A nanobody against a Rhodococcus plasmid activator

Our target was the plasmid replication, integration and excision activator from Rhodococcus erythropolis, possibly just one domain of the full protein. The site was a surface built mostly from beta strands, with a mixture of hydrophobic, polar and charged side chains. The binder was a nanobody of 113 residues. All the structures and binding effects here were computed, not measured, and they may be mistaken.

The target sequence: MALKAAGNVIPDSSAYEYRAVQVEPKMVRKDPEDPNSEQFQKQKDGTPVWSIDCIRVDRASGNKAIVTVTVPDVMEPDVAGPVEFSEMIAGFWVSRSGSGMWFSASAVASL

The starting nanobody: EVQLVESGGGVVQPGGSLRLSCVASRIIVSRHLMAWYRQTPGNQRDWLATINKYGETYYADSVKGRFTVSRDNAKNTVYLQMNSLRPEDTALYYCRDNKYDYWGQGTLVTVSS

Computed backbone of the complex, before any changes:
Amino acid sequence: MALKAAGNVIPDSSAYEYRAVQVEPKMVRKDPEDPNSEQFQKQKDGTPVWSIDCIRVDRASGNKAIVTVTVPDVMEPDVAGPVEFSEMIAGFWVSRSGSGMWFSASAVASL
Amino acid sequence: EVQLVESGGGVVQPGGSLRLSCVASRIIVSRHLMAWYRQTPGNQRDWLATINKYGETYYADSVKGRFTVSRDNAKNTVYLQMNSLRPEDTALYYCRDNKYDYWGQGTLVTVSS
Repeated sequence: MALKAAGNVIPDSSAYEYRAVQVEPKMVRKDPEDPNSEQFQKQKDGTPVWSIDCIRVDRASGNKAIVTVTVPDVMEPDVAGPVEFSEMIAGFWVSRSGSGMWFSASAVASL
Repeated sequence: EVQLVESGGGVVQPGGSLRLSCVASRIIVSRHLMAWYRQTPGNQRDWLATINKYGETYYADSVKGRFTVSRDNAKNTVYLQMNSLRPEDTALYYCRDNKYDYWGQGTLVTVSS
């Protein structure tokens, strides 16, 4: 079971560059406690949510990581390569099996 | 229930090679972004390599040129070929399905003389 951390943060967008490598529907389970329950695409106020898989480059160090940023959009975003995210926020999740960060944004655009 | 099962780990001397396998069930690996990570004690899992649904591959700088990710769609399996292994490559190696955030249980690689 995943637990959300209190409070969201606004990441420093000037610190990183993002390159989109894949776009997919963000899938969630109908019953999060049942691993066999039906999965469907997450909605935000009736708008489908998409997962944008990116290589993130730290501008200062050049270090790379893979991160996923979720974005609501009525259609699958048609992005690949360098992108800019609008209004990105981040949070932490913690569960019995681990912890990590999640990221979301209001929009994504190719640069 | 989706399962990812890593195998192929073991003990190898510096400069050696290993091929790791990740067999998936209840997902089709060629339709997902699949990734390899590794973890040493007390540290977060480090991303190493990714193969996307189009077959494009991406690598962390620390392994570029030494590691190759690939897949066999008929066997629903993702591979990590590791060449020129170094003692610092010693870690627990994980396969990940990024779309559903599933992880395998890991396979241990030890590089030592």

Residues are numbered sequentially along each chain, not by an antibody scheme. In the starting model, the nanobody's CDR1 and CDR2 lay against the target's Val21, Gln22, Val23, Asp53 and Ile55, while CDR3 reached Asp53, Thr68 and several residues beyond. The framework also took part: its Trp47 rested on the target's Ala65 and Ile66, and its Asp61 formed a salt bridge with the target's Lys64. At each step a script made one replacement in the nanobody, and the variant was compared with the parent sequence, meaning the best design up to that point.

The first step was L33I, in CDR1, and its predicted binding fell short of the parent's. The binder's Leu33 had packed against the target's Gln22 and Asp53. Isoleucine kept only Asp53, although the binder's Asn98 picked up a contact with the target's Ile66. Leucine and isoleucine have the same atoms, but isoleucine branches closer to the backbone, so the difference was probably one of shape. Leucine stayed.

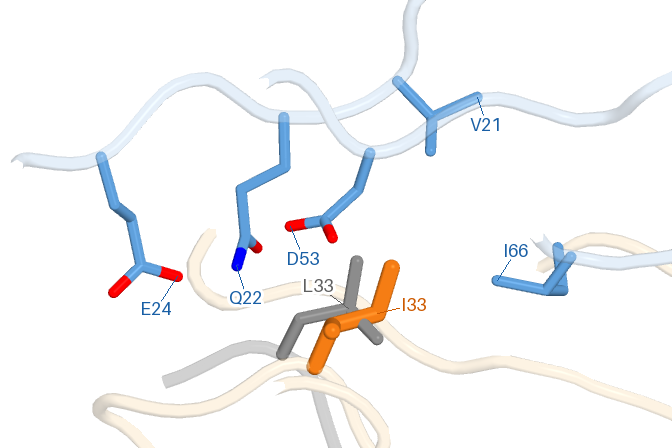
L33I beside the target's Val21, Gln22, Glu24, Asp53 and Ile66, with the old side chain in gray, the new one in orange and the target's residues in blue. Throughout, dashed lines are the polar contacts of just the one model drawn; some don't hold up in repeat predictions, and the text doesn't count them.

For D101A, in CDR3, the computation gave tighter binding. The binder's Asp101 had only grazed the target's Trp93, whereas alanine settled against it. A carboxylate is costly to shield from water when it has no partner, so removing one from beside a large aromatic ring may have been what helped. D101A was carried forward into the parent sequence.

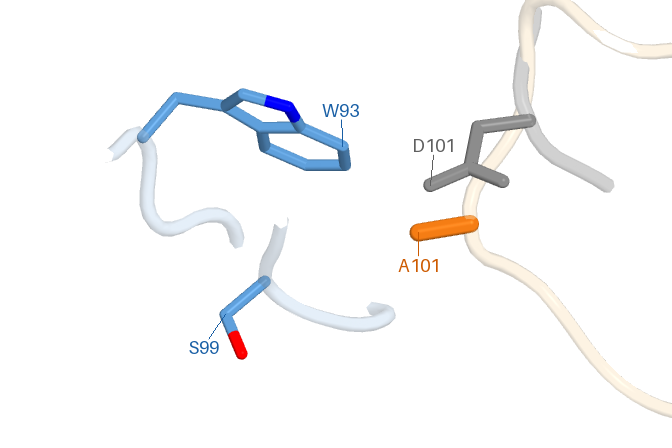
D101A with the target's Trp93 and Ser99, the old binder laid onto the new pose.

With Y100H, next door in CDR3, the interaction was predicted to be essentially unaffected. The binder's Tyr100 had touched the target's Met27 and Gln39 in the starting model, but in the current parent it had no lasting contact, and neither did histidine. Exchanging one unengaged ring for another apparently mattered little, and tyrosine was kept.

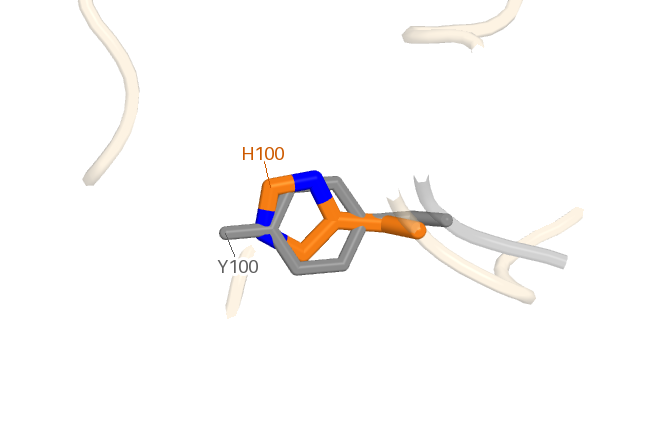
Y100H, with no target residue near enough to be drawn.

The Y58F variant, in CDR2, roughly matched the parent in predicted binding. The binder's Tyr58 lay on the target's Val21 and Ile55, and phenylalanine did the same. The two differ only by a hydroxyl, which suggested that this hydrophobic pair had little use for that group. With nothing gained, the parent was unchanged.

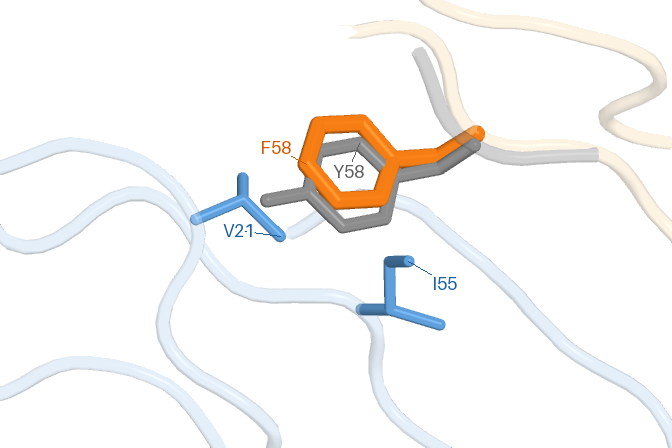
Y58F against the target's Val21 and Ile55.

Computed binding for R31S, in CDR1, was about the same as before. The binder's Arg31 only brushed the target's Glu24, as did serine. An arginine near a glutamate can look like a salt bridge on paper, but none had formed in the model, so there was presumably little to lose. The replacement was not adopted.

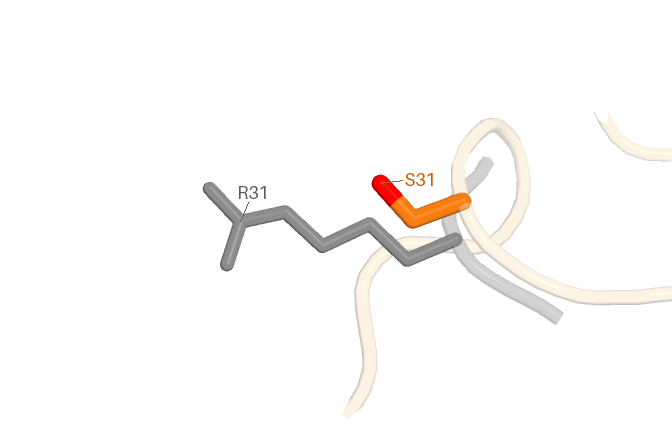
R31S, with no target residue close enough to appear.

Under N98Y, in CDR3, the predicted interaction was disfavoured. The binder's Asn98 had made hydrogen bonds to the target's Asp53 and Thr68 while also touching Ile66. Tyrosine kept the Ile66 contact and lost both bonds. A short amide can donate and accept hydrogen bonds close to the backbone, and tyrosine's hydroxyl, at the far end of a rigid ring, was probably in the wrong place to stand in for it. Asparagine remained.

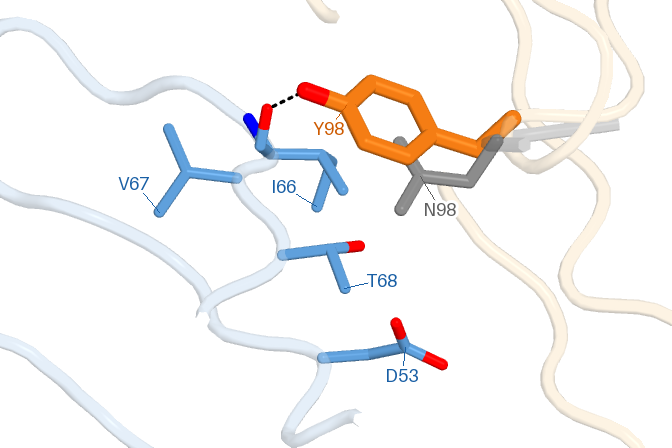
N98Y among the target's Asp53, Ile66, Val67 and Thr68.

The K53D variant, in CDR2, fell far behind the parent in predicted binding. The binder's Lys53 had made a backbone hydrogen bond to the target's Gln22, packed against that residue, and bonded to the backbone of Val23. Aspartate preserved only the backbone bond to Gln22. It lacks lysine's long hydrocarbon stem and its donor tip, and it also brought negative charge near the target's Glu24, so lost contacts and repulsion may both have contributed. Lysine was retained.

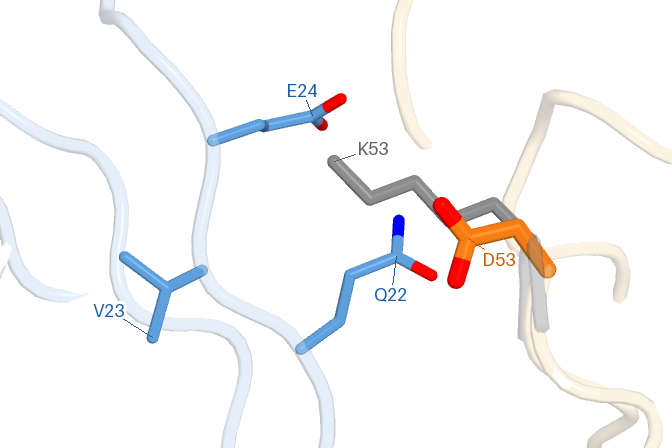
K53D next to the target's Gln22, Val23 and Glu24.

For A101G, back in CDR3, the computation showed binding more or less unaltered. The binder's Ala101 had rested on the target's Trp93, and glycine made no lasting contact at all. That helped in reading the earlier gain. If the methyl group could go at no clear cost, D101A had probably worked more by removing aspartate than by adding a contact. Alanine stayed in the parent.

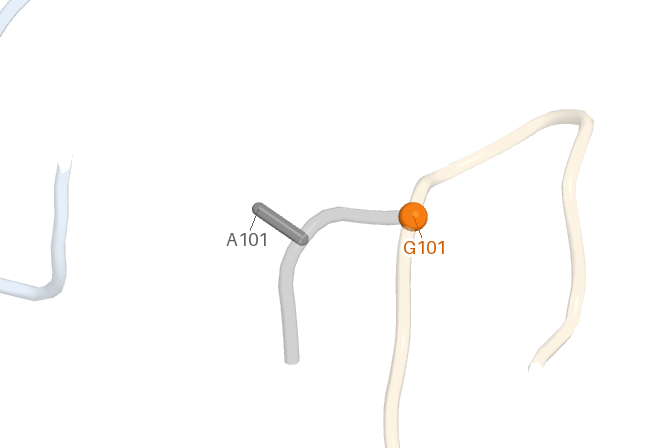
A101G, with the old binder laid onto the new pose and no target residue within drawing range.

With L33E, in CDR1, the interaction was predicted to be strongly disfavoured. The binder's Leu33 had sat against the target's Gln22 and Asp53, but the variant could not be placed reliably on the target, so there were no new contacts to interpret. Putting a carboxylate into a packed position beside an aspartate was a plausible cause. The variant was dropped.

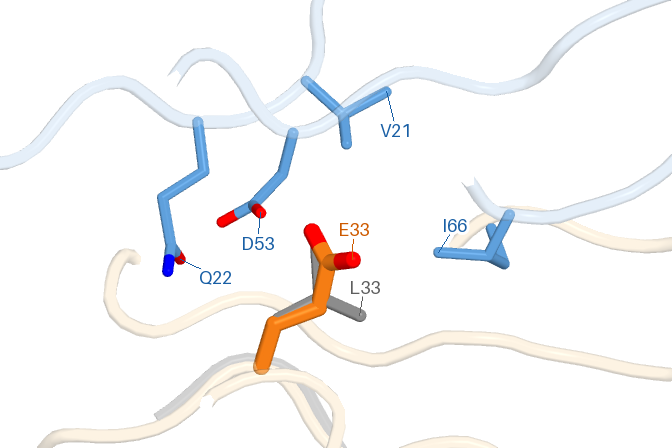
L33E laid onto the earlier design's pose, with the target's Val21, Gln22, Asp53 and Ile66.

The N52S variant, in CDR2, underperformed the parent in predicted binding. The binder's Asn52 had made a hydrogen bond to the backbone of the target's Val21 and packed against Gln22. Serine hardly reached either one. It can form hydrogen bonds too, but it is shorter, and it seemed unable to span the gap to the target's strand. Asparagine was kept.

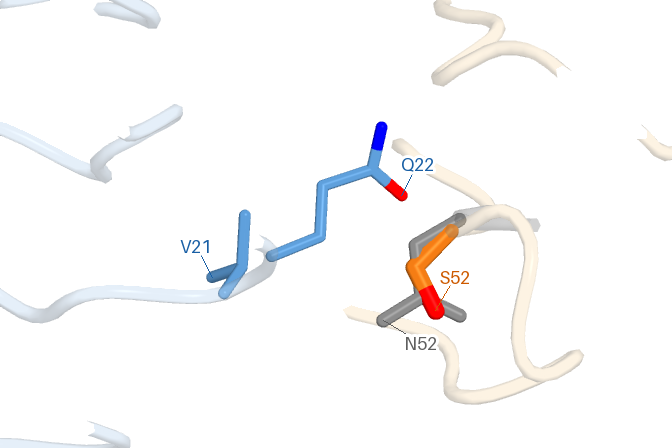
N52S beside the target's Val21 and Gln22.

Computed binding for L33K, in CDR1, was far weaker. In place of the binder's leucine resting on the target's Gln22 and Asp53, there was again no trustworthy model of the complex. Lysine might have been expected to pair with Asp53, yet both signs of charge had now fared badly here. The likelier reading was that this spot suited an uncharged side chain of the right shape, and leucine remained.

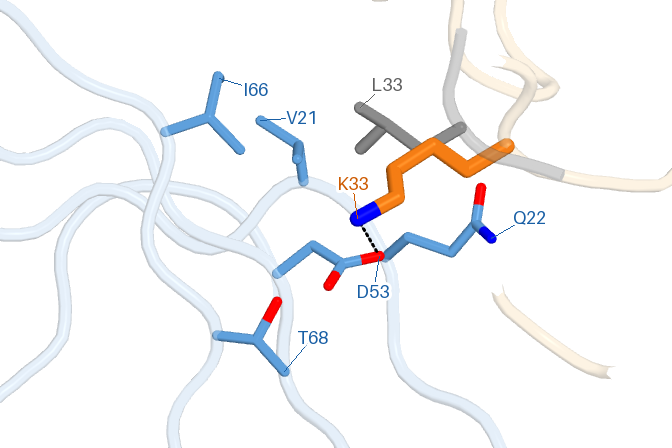
L33K with the target's Val21, Gln22, Asp53, Ile66 and Thr68.

Under N52D, in CDR2, the predicted interaction was heavily disfavoured. The binder's Asn52 had engaged the target's Val21 backbone and Gln22, while the aspartate variant gave no dependable pose. Aspartate is nearly the same size as asparagine, but it exchanges a hydrogen bond donor for a negative charge. Taken with serine, this suggested that the position needed both the reach and the neutral donor of the amide. The parent stood.

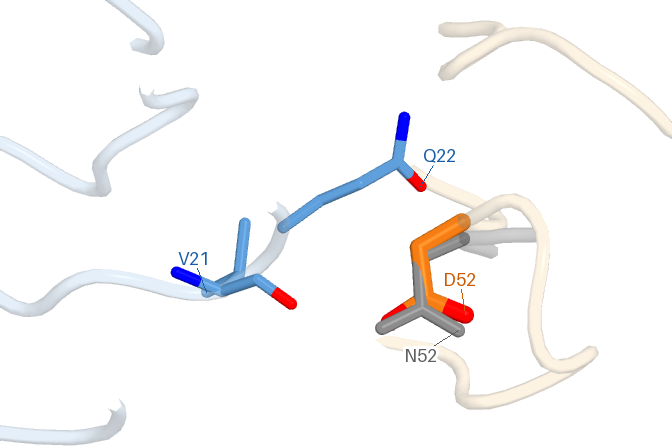
N52D near the target's Val21 and Gln22.

The Y58G variant, also in CDR2, trailed the parent in predicted binding. Where the binder's tyrosine had covered the target's Val21 and Ile55, glycine only skimmed Ile55, and the binder's Leu33 lost its contact with the target's Gln22 as well. Removing the ring probably uncovered the hydrophobic pair and loosened the packing nearby. Tyrosine stayed.

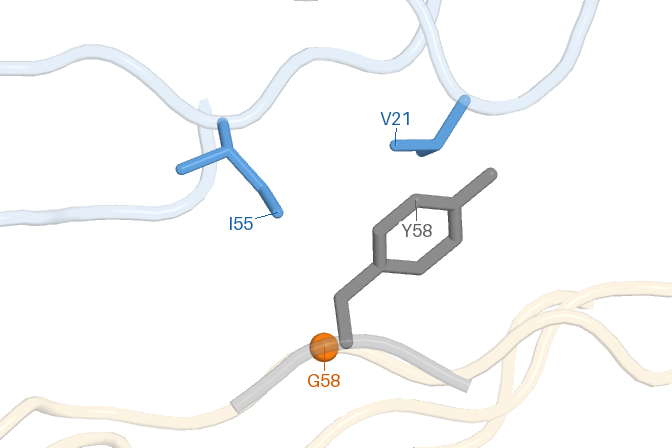
Y58G with the target's Val21 and Ile55.

For T50L, in CDR2, the computation gave much tighter binding. The binder's Thr50 had scarcely reached the target's Ile66, whereas leucine packed against both Ile55 and Ile66. A short, partly polar side chain had given way to a longer hydrocarbon facing two isoleucines. The natural inference was that leucine filled an underused space and buried more hydrophobic surface. T50L joined D101A in the parent sequence.

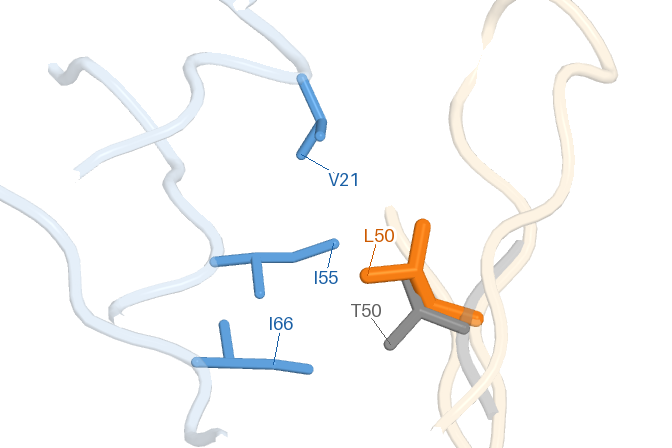
T50L against the target's Val21, Ile55 and Ile66.

When L33I was made in CDR1 of this new parent, the interaction was predicted to be disfavoured. This time isoleucine touched both of the target residues that leucine did, Gln22 and Asp53, so the contacts did not explain the loss. They also showed that losing Gln22 was unlikely to be the whole story in the first step. A finer difference in fit remained possible, and leucine was kept.

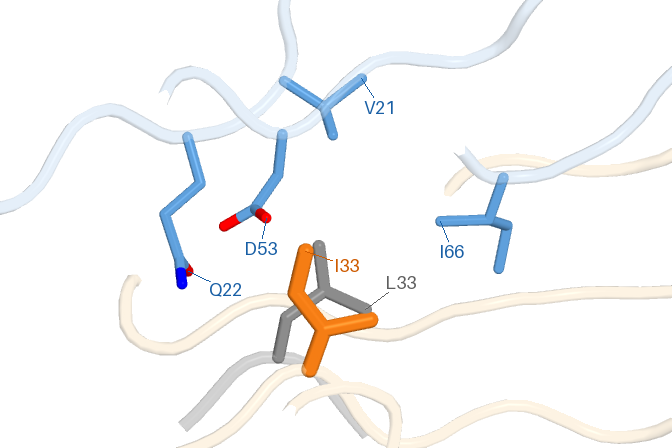
L33I beside the target's Val21, Gln22, Asp53 and Ile66.

The Y58L variant, in CDR2, did worse than the parent in predicted binding. The binder's tyrosine had spanned the target's Val21 and Ile55, but leucine held only Val21. Being hydrophobic was evidently not enough, and the breadth of an aromatic ring seemed necessary to cover both residues. The replacement was discarded.

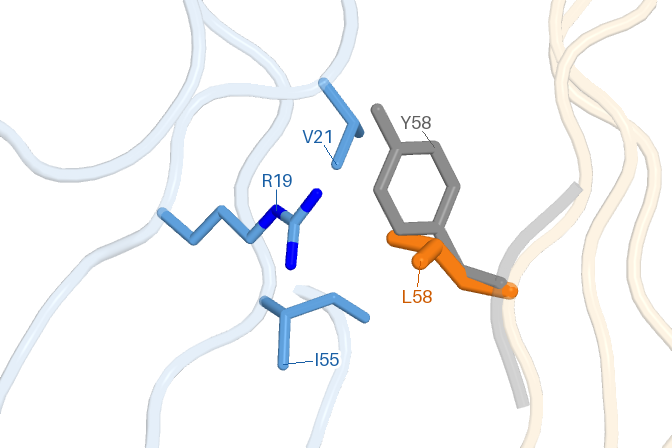
Y58L with the target's Arg19, Val21 and Ile55.

Computed binding for L33V, in CDR1, was weaker. Like leucine, valine packed on the target's Gln22 and Asp53, and the binder's Leu50 even gained a contact with the target's Val21, so the contacts again offered no explanation. Valine does share isoleucine's branch next to the backbone, which hinted that this shape fitted less well. Leucine remained.

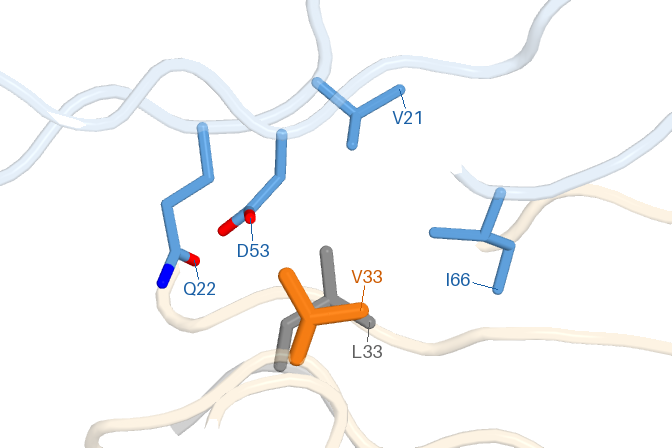
L33V among the target's Val21, Gln22, Asp53 and Ile66.

With Y58F, in CDR2 and now alongside Leu50, the predicted interaction was practically unaffected. Phenylalanine preserved the binder's packing on the target's Val21 and Ile55. In two different parents, then, the hydroxyl appeared dispensable, while glycine and leucine had pointed to the value of the ring. The parent kept its tyrosine.

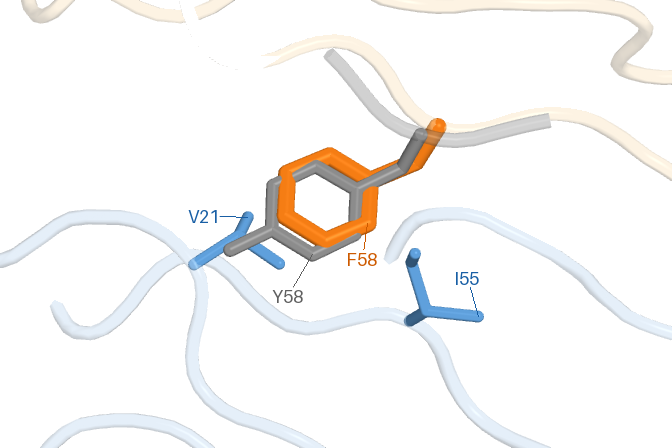
Y58F over the target's Val21 and Ile55.

The N98E variant, in CDR3, came out below the parent in predicted binding. The binder's Asn98 had bonded to the target's Asp53 and Thr68, and glutamate gave up both bonds and lay against Ile66. Elsewhere the binder's Lys53 gained a salt bridge with the target's Glu24, but that was not enough to compensate. As with tyrosine, the lost hydrogen bonds were the likely cause, perhaps made worse by a negative charge near the target's Asp53. Asparagine was retained.

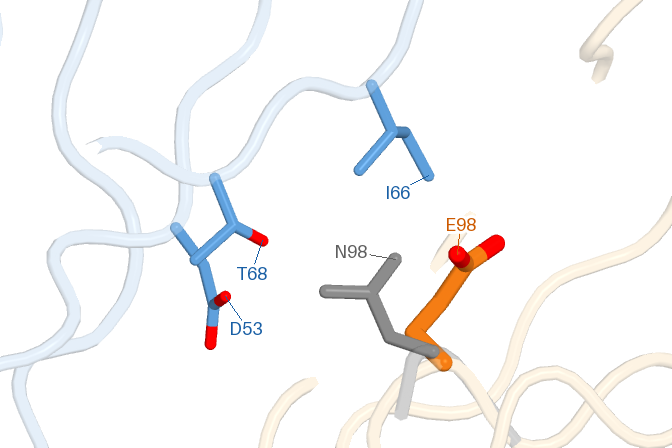
N98E with the target's Asp53, Ile66 and Thr68.

That left T50L/D101A as the best design overall. Its predicted binding was far better than that of the starting nanobody, and its interface was modelled with confidence.

The final sequence: EVQLVESGGGVVQPGGSLRLSCVASRIIVSRHLMAWYRQTPGNQRDWLALINKYGETYYADSVKGRFTVSRDNAKNTVYLQMNSLRPEDTALYYCRDNKYAYWGQGTLVTVSS

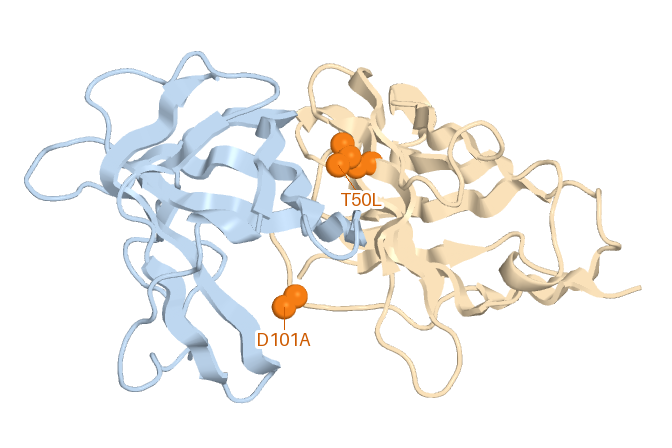
The whole final complex, with the target in pale blue, the binder in pale orange and the side chains changed by T50L/D101A as orange spheres.

So what did this target want from a binder? The predictions favoured, first, good coverage of its hydrophobic patch at Val21, Ile55 and Ile66. That meant leucine at binder position 50 and an aromatic ring, either tyrosine or phenylalanine, at 58. The framework's Trp47 also packed on this patch and its Asp61 paired with the target's Lys64, though neither was varied.

Around the patch, the predictions favoured precise polar contacts: the binder's Asn52 and Lys53 along the target's strand from Val21 to Val23, and its Asn98 bonding to the target's Asp53 and Thr68. Binder position 33, against the target's Gln22 and Asp53, preferred leucine to everything else tried. Position 101, beside the target's Trp93, did well with a small neutral residue, while positions 31 and 100 each tolerated the one replacement tested.

The things to avoid, by these predictions, were acidic side chains at binder positions 33, 52, 53, 98 and 101, lysine or a beta-branched residue at 33, a shorter side chain at 52, a bulky ring at 98, and the loss of the ring at 58.